# Changing a minibinder against an Alphaproteobacteria transporter

The target was a transporter from Alphaproteobacteria.

Target sequence: MRHLIAALVTLSAPALAEERDFCPERPGLDTPPCIVDRGHVVLESSAVDWTLDRQPGSRVDTLLVGDTLMRAGMTDRLEAQIGWTAFGRVRTRDESGVMHMAGVGDVTLALKLGLLNPGGGGLAIALKPVATLPTGGQAIGAGTWSTGLLLPVSYSLGKGAQLIATPEIDAAPDQDGSGRHLAWGSAAGVQVALTAAVSMSVEAQLIRDRDPAGHSTRALGEASLAWQPGPNTQFDIGAVAGLNRASPDLELIAGIARRF

Starting binder: MTKEERIAELKKQIKELEEELEERGGMGNPVLQPYNFRHIPSGFRLAPTDDLSDDDGDPDNYSLNYRLQILRRQLFFAKKE

Predicted complex (target, then binder):
């Protein structure tokens, strides 16, 4: 009798629900391989995203507001994403004056498939196909579609530190709109817990772009702070600096992420 | 102005700038790339390319190339209307 009751209780016990660590994709350059818990949604948004690019004879600054990503856990290993920027303004200054353009961004769709340790920890690996649809306006839309494939990887070092890297290959839109071309590269960096609630990231990115109109390499450095006052909310700030002439000078970001 | 007239005007302006840049020896088009730090296109900018010479660093040439890229983008969107 006692053994049958104990067995029935054990068999009927709900599967231990493991809440995964809250793992937003913002604010960094890398994509963490973590997958959103099944049946949960994460909403991530830049409240402010400001970029400055100065070149000989021109100065461009871009303000994005509501650069938003919605992530939904579909299975233990599969997450779906939709991204969109609600407002962007490009201001261009040159010898002839100042020009403004404003509008909405392109819709981005992605899947993230957890290949190893989808909840994080240890060695974690994911695969993330991405597509960007030409739904945005002239100011911040690409004008045509593009696709990419990311390979997010992380490795725990212990003591609240981890290495992260995100190799990628892309079919990037041609400058003249006639087709797509190969772009490829990776981000990589380190994330360190400063306290139980605050973490810091330092990252770099190199992307080689083989546009028929001219090849280029984008080189970026990034530092950010993330504050998680509870298990389901993050506030963050970050800065990105260009490391070569082909890169924008500076980007400053601040935003929020929330799991529901 | 009709869509066809607007396209024709943009093509004319583009050709004039291309000829001016060629006369100045300011060859090498800076690449106009979407601003995609997090895989979401967010704009465009001029970027030097591997083929860019020291002469292509001239501020006047950069300004003309930027205007050219803006006109090419306007033409691209005009054709899509």
């Amino acid at each position: 009798m006692r053994h049958l009751i104990a067995a029935l209780v054990t068999l009927s016990a709900p599967a231990l629900a493991e809440e995964r660590d809250f793992c937003p994709e913002r604010p960094g350059l890398d994509t963490p391989p973590c997958i959103v818990d099944r049946g949960h949604v994460v909403l991530e948004s830049s409240a402010v995203d400001w970029t400055l690019d100065r070149q000989p004879g021109s100065r461009v600054d871009t303000l994005l507001v509501g650069d938003t990503l919605m992530r939904a856990g579909m299975t233990d290993r599969l997450e779906a994403q939709i991204g969109w920027t609600a407002f962007g303004r490009v201001r261009t200054r040159d010898e002839s004056g100042v020009m403004h353009m404003a509008g909405v961004g392109d819709v981005t769709l992605a899947l993230k498939l957890g290949l190893l340790n989808p909840g994080g920890g240890g060695l974690a690996i994911a695969l993330k196909p991405v597509a960007t649809l030409p739904t945005g306006g002239q100011a911040i839309g690409a004008g045509t579609w593009s696709t990419g494939l990311l390979l997010p990887v992380s490795y725990s070092l212990g003591k609240g530190a981890q290495l992260i890297a995100t190799p990628e290959i892309d079919a990037a839109p041609d400058q003249d709109g006639s087709g797509r071309h190969l772009a490829w590269g990776s981000a990589a960096g380190v994330q360190v817990a400063l306290t139980a609630a605050v973490s810091m990231s330092v990252e770099a990115q190199l992307i080689r772009d083989r546009d028929p109109a001219g090849h280029s390499t984008r080189a970026l450095g990034e530092a950010s702070l993330a504050w998680q006052p509870g298990p389901n909310t993050q506030f963050d700030i970050g800065a990105v600096a260009g490391l070569n002439r082909a890169s924008p000078d500076l980007e400053l970001i601040a935003g929020i992420a929330r799991r529901f | 102005m009709t869509k066809e007239e607007r396209i024709a005007e943009l093509k004319k302006q583009i050709k004039e700038l291309e000829e001016e840049l060629e006369e100045r020896g300011g060859m090498g088009n800076p690449v106009l790339q979407p601003y995609n730090f997090r895989h979401i296109p967010s704009g465009f900018r001029l970027a030097p390319t591997d083929d860019l010479s020291d002469d292509d660093g001239d501020p006047d040439n950069y300004s003309l190339n930027y205007r050219l890229q803006i006109l090419r983008r306007q033409l691209f969107f005009a054709k899509k209307e």

All structures here were predicted, and the binding outcomes were computed from them rather than measured.

## Pro48 to Tyr and Ser63 to Asn

Binder loop residue Pro48 rested against target Gln55, Arg245 and Ala246, while helical Ser63 grazed target Pro56, Gly57 and Asp94. With Tyr and Asn substituted, the binder was predicted to rank alongside the start, which remained the working design. Tyr48 kept only Gln55, and Asn63 stayed peripheral, suggesting some tolerance at both positions.

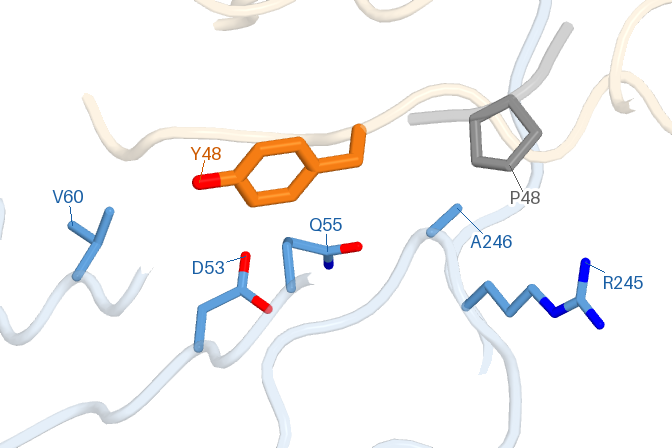
Pro48 to Tyr, with the old binder overlaid on the new pose, the old side chain gray, the new orange, and target residues including Gln55, Arg245 and Ala246 blue. The close-ups each come from a single predicted structure, whose polar contacts are dashed; the text follows the consensus of the predictions, so the two can differ.

## Asn29 to Tyr and Arg72 to Ile

Neither binder residue, Asn29 in a loop or Arg72 in the second helix, touched the target consistently. In our computational screen, these changes were predicted to weaken binding and were dropped. The variant could not be placed reliably, so contacts offered no explanation.

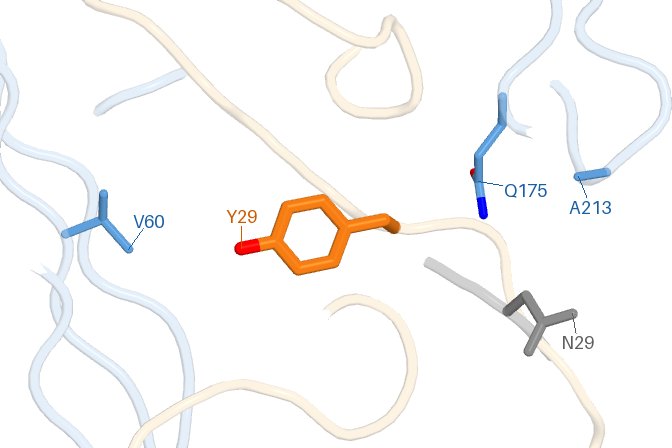
Asn29 to Tyr, overlaid on the earlier pose, with target Val60, Gln175 and Ala213.

## Ala47 to Val

Ala47, on the binder's second strand, lay against target Ala246. Changing it to Val improved predicted affinity, and this variant became the working design. Val47 retained that contact, while binder His39 gained a hydrogen bond to target Glu168. Valine favors strands and may have steadied this segment.

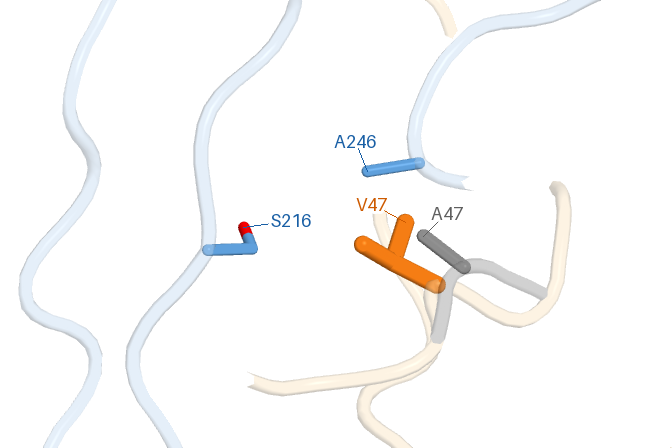
Ala47 to Val, with target Ser216 and Ala246.

## Val31 to Asn

Val31, on the binder's first strand, nestled against target loop residues Gln175 and Ala213. With Asn there, predicted binding fell far below that of the working design, so Val stayed. No dependable pose emerged. A polar amide probably substituted poorly for a compact, nonpolar strand former.

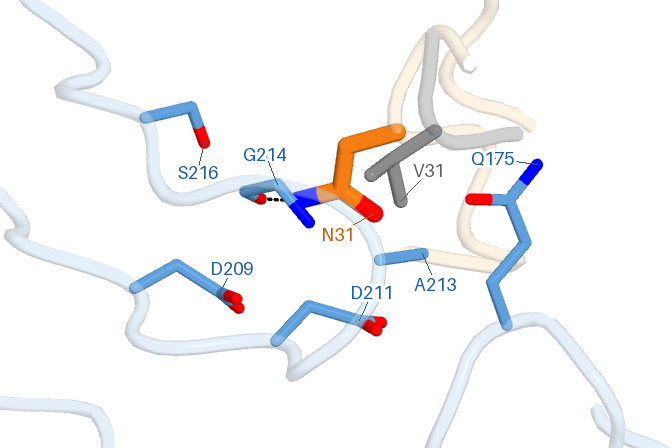
Val31 to Asn, with target residues including Gln175 and Ala213.

## Leu32 to Arg and Arg67 to Lys

Binder Leu32 hydrogen-bonded through its strand backbone to target Gln175, and helical Arg67 formed a salt bridge with target Asp94. Our screen predicted much weaker binding for this variant, which was discarded. Its placement was uncertain. Added charge on the strand or lysine's shorter reach could have been responsible.

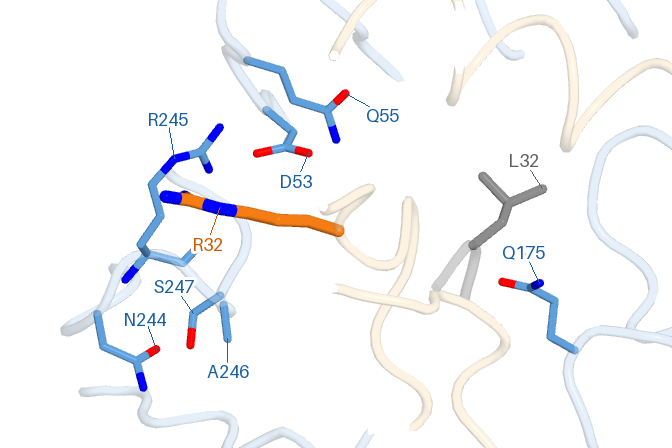
Leu32 to Arg, superimposed on the earlier pose, with target residues including Asp53, Gln175 and Arg245.

## Phe37 to Pro and Arg45 to Tyr

Binder loop residue Phe37 touched target Thr51, Leu220, Val240, Pro248 and Glu251. On the second strand, Arg45 formed a salt bridge with target Asp53 and contacted the target's Ala246–Pro248 loop. Together, the changes improved modelled affinity and joined the working design.

Pro37 met target Leu29 and Leu220 and made a backbone hydrogen bond to Gln205. Tyr45 lay against target Asp53, Ser247 and Pro248, keeping the hydrogen bond to Ala246's backbone. An aromatic ring with a hydroxyl apparently suited this site without a salt bridge, though neither change was tested alone.

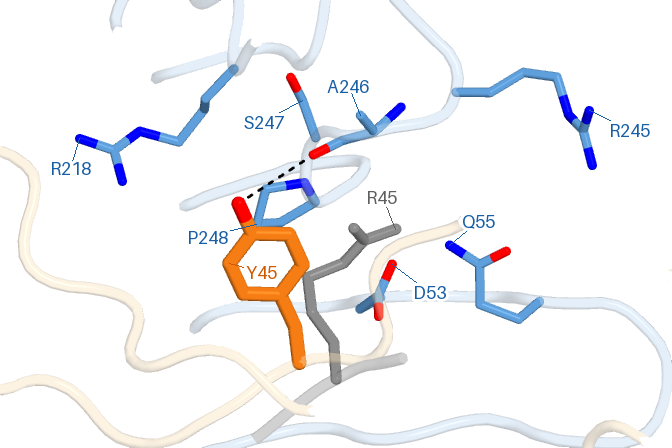
Arg45 to Tyr, with target residues including Asp53, Ala246, Ser247 and Pro248.

## Ser63 to Phe and Gln69 to Arg

On the binder's second helix, Ser63 now hydrogen-bonded to target Asp94, and Gln69 touched target Gln175. With Phe and Arg, the variant ranked far below the working design in predicted binding and was set aside. It lacked a reliable pose. Since Asn had been tolerated at 63, phenylalanine's bulk was one plausible cause, and the new charge at 69 another.

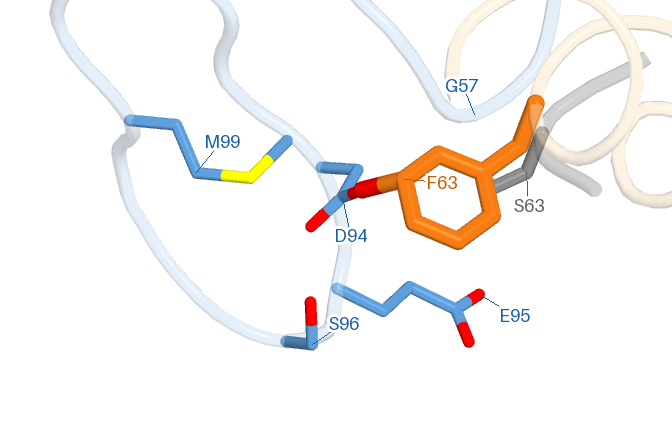
Ser63 to Phe, with target residues including Gly57, Asp94 and Glu95.

## Asp60 to Lys and Tyr66 to Leu

On the same binder helix, Asp60 sat near the similarly negative target Glu95, while Tyr66 contacted target Val60 and Thr92, hydrogen-bonding to the latter. In our screen, the pair was predicted to strengthen binding greatly, and both were carried forward.

Lys60 only brushed Glu95, suggesting relief of repulsion more than new attraction. Leu66 still touched both of tyrosine's partners, and binder Phe44 gained contact with target Val60 and Val90, perhaps because the smaller leucine left room. Either change could have supplied most of the benefit.

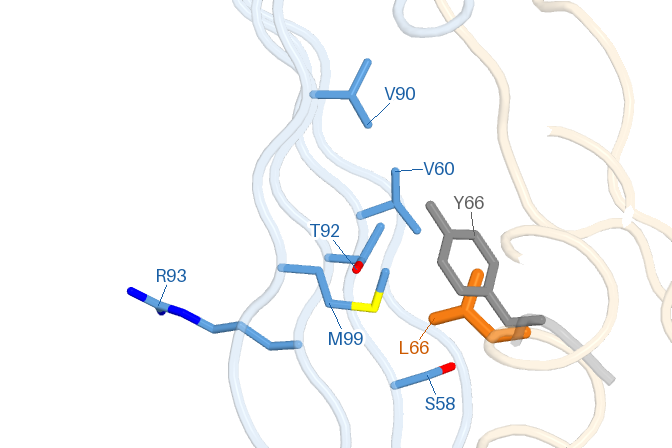
Tyr66 to Leu, with target residues including Val60, Val90 and Thr92.

## Pro48 to Ala and Arg73 to Glu

Binder Pro48 leaned on target Arg245 and Ala246, and helical Arg73 hydrogen-bonded to the backbone of target Gln138 and Gly141. These changes sharply weakened predicted affinity and were not kept. No trustworthy pose resulted. Glutamate cannot donate hydrogen bonds to backbone carbonyls, a likely problem, although losing proline's rigidity may have contributed.

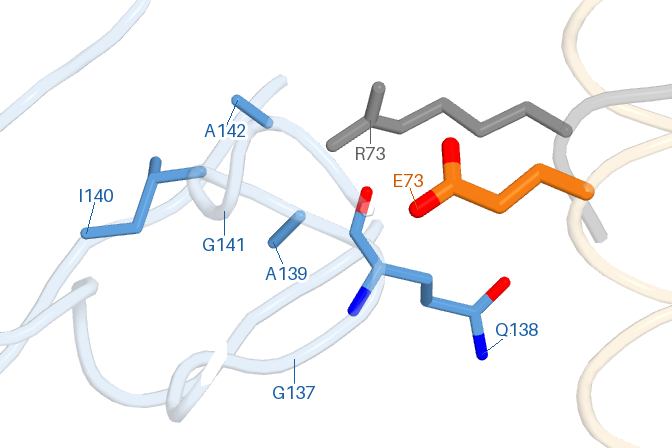
Arg73 to Glu, overlaid on the earlier pose, with target Gly137 through Ala142.

## Tyr45 to Arg and Asp50 to Asn

Binder Tyr45 lay against target Asp53, Ser247 and Pro248. Loop residue Asp50 formed a salt bridge with target Arg208 and a backbone hydrogen bond with target His215. With Arg restored and Asn introduced, the binder was expected to rank below the working design, which stood.

Asn50 merely skimmed His215, and Arg45 approached the positive target Arg218. Lost attraction and added repulsion may both have mattered.

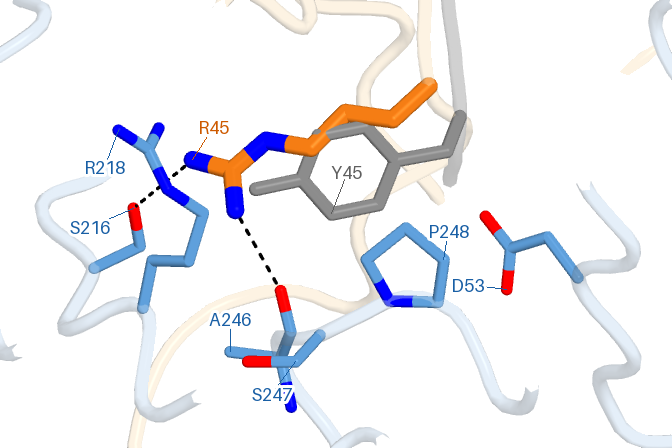
Tyr45 to Arg, with target residues including Asp53, Ser216 and Arg218.

## Thr49 to Ile and Gly57 to Phe

In the binder's loop, Thr49 touched target Gly214 and Gly57 just reached target Pro56. The screen predicted a large loss of binding, and neither change was retained. Ile49 still met Gly214 and Phe57 settled against Pro56, so local contacts did not explain the result. Altered loop geometry might have, as binder Arg38 and Phe44 lost contacts elsewhere.

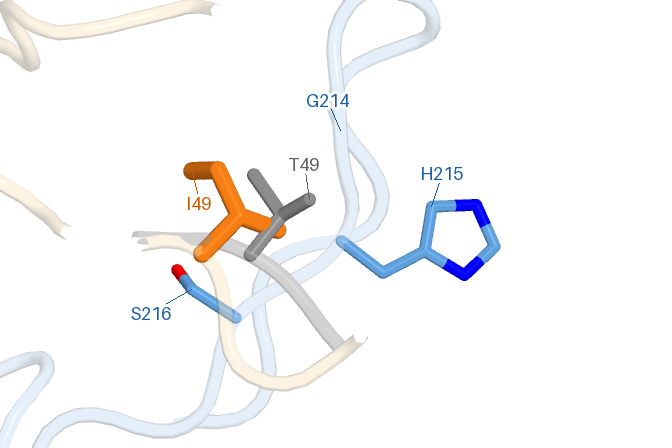
Thr49 to Ile, with target Gly214, His215 and Ser216.

## Val31 to Leu and Val47 to Leu

Binder Val31 contacted target Gln175 and Ala213, and Val47 contacted target Ala246. Lengthening both greatly reduced computed affinity, so the valines stayed. The leucines kept those partners, and Leu31 added target Gly214, but binder His39, Pro41 and Phe44 lost contacts. One or both sites probably preferred valine's short, branched shape.

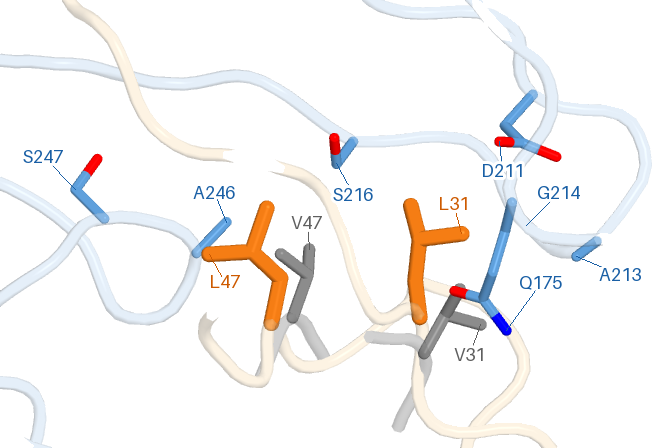
Val31 to Leu and Val47 to Leu, with target residues including Gln175, Ala213 and Ala246.

## Pro41 to Ser and Arg73 to Gln

Binder loop residue Pro41 sat against target Asp106, Thr132 and Ala142, while Arg73 bridged the target backbone at Gln138 and Gly141. With Ser and Gln, the variant ranked below the working design in modelled binding and was dropped.

Ser41 hydrogen-bonded to target Asp106 and Ile140's backbone, while Gln73 held Gln138 but lost Gly141. The new bonds apparently did not make up for proline's packing, arginine's reach, or both.

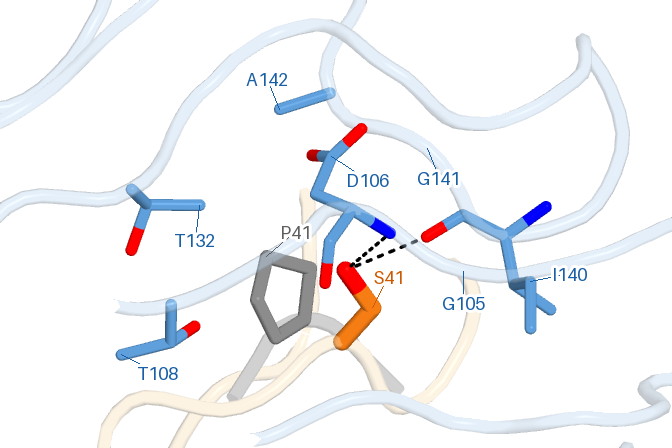
Pro41 to Ser, with target residues including Asp106, Thr132 and Ile140.

## Pro30 to Tyr

Binder loop residue Pro30 had no lasting target contact. In our screen, Tyr was predicted to leave binding about unchanged, and the working design kept Pro. Tyr30 only grazed target Gln175, suggesting a peripheral position.

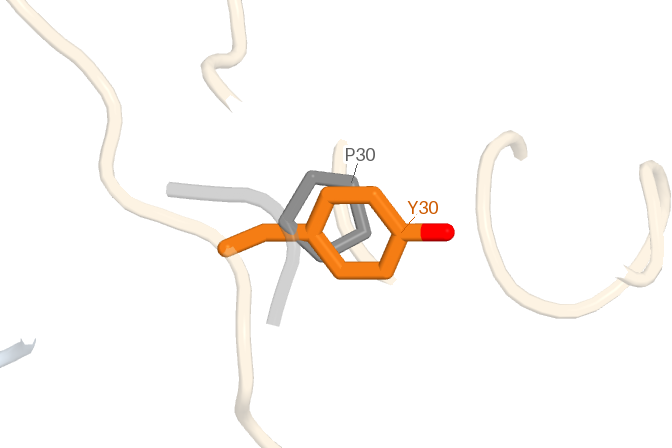
Pro30 to Tyr, with no target residue close enough to draw.

## Arg38 to Trp and Phe76 to Gln

Binder loop residue Arg38 formed a salt bridge with target Glu251 and hydrogen-bonded to the target backbone at Pro27 and Gly28. Helical Phe76 covered target Gly143, Thr144 and Gly177. These changes greatly weakened predicted affinity and were rejected.

Trp38 occupied a different target patch, including Val130 and Leu150, and hydrogen-bonded to Glu168 and Asp170. Gln76 bonded to Gly143's backbone. These contacts probably could not replace the lost charge pairing, aromatic packing, or both.

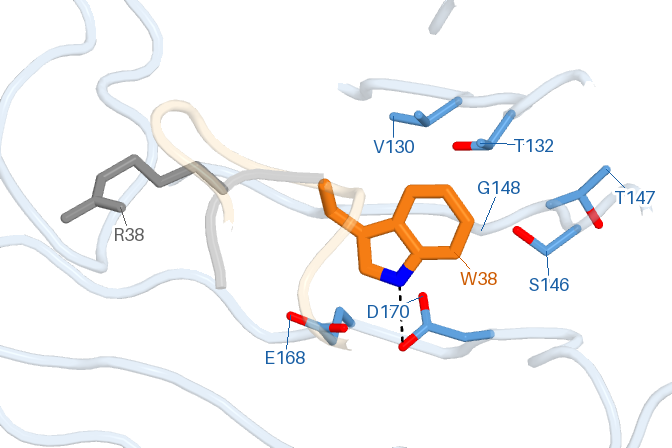
Arg38 to Trp, with the old binder overlaid on the new pose and target residues including Val130, Glu168 and Asp170.

## The resulting design

The best design combined Phe37 to Pro, Arg45 to Tyr, Ala47 to Val, Asp60 to Lys and Tyr66 to Leu. It was predicted to bind far better than the start, with a confidently modelled interface.

Final binder: MTKEERIAELKKQIKELEEELEERGGMGNPVLQPYNPRHIPSGFYLVPTDDLSDDDGDPKNYSLNLRLQILRRQLFFAKKE

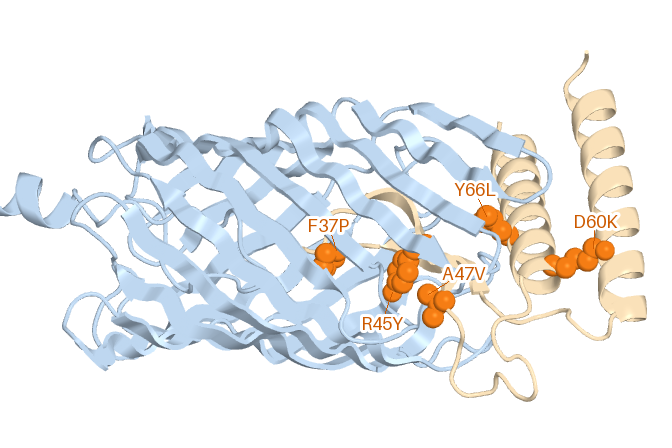
The final complex, with the target pale blue, the binder pale orange, and side chains that differ from the start as orange spheres.

## What this target wants from a binder

The predictions favored compact valines at binder positions 31 and 47, the preferences best supported by single changes. Paired changes favored Pro37 with Tyr45, and Leu66 with Lys replacing the acid at 60, alongside closer packing of binder Phe44 on the target's valines.

They also favored retaining the binder's charged anchors: Arg38 and Arg73 donating hydrogen bonds to target backbone, and Asp50 pairing with target Arg208. Binder Pro41 and Phe76 supplied nonpolar ring surfaces. Each was changed only within a pair, so its individual importance remained an inference.

The models argued against placing like charges near target Glu95 or Arg218, trading nonpolar packing for polar groups, and enlarging both binder valines or both Thr49 and Gly57. New local contacts often came with weaker predicted binding when established ones elsewhere were lost.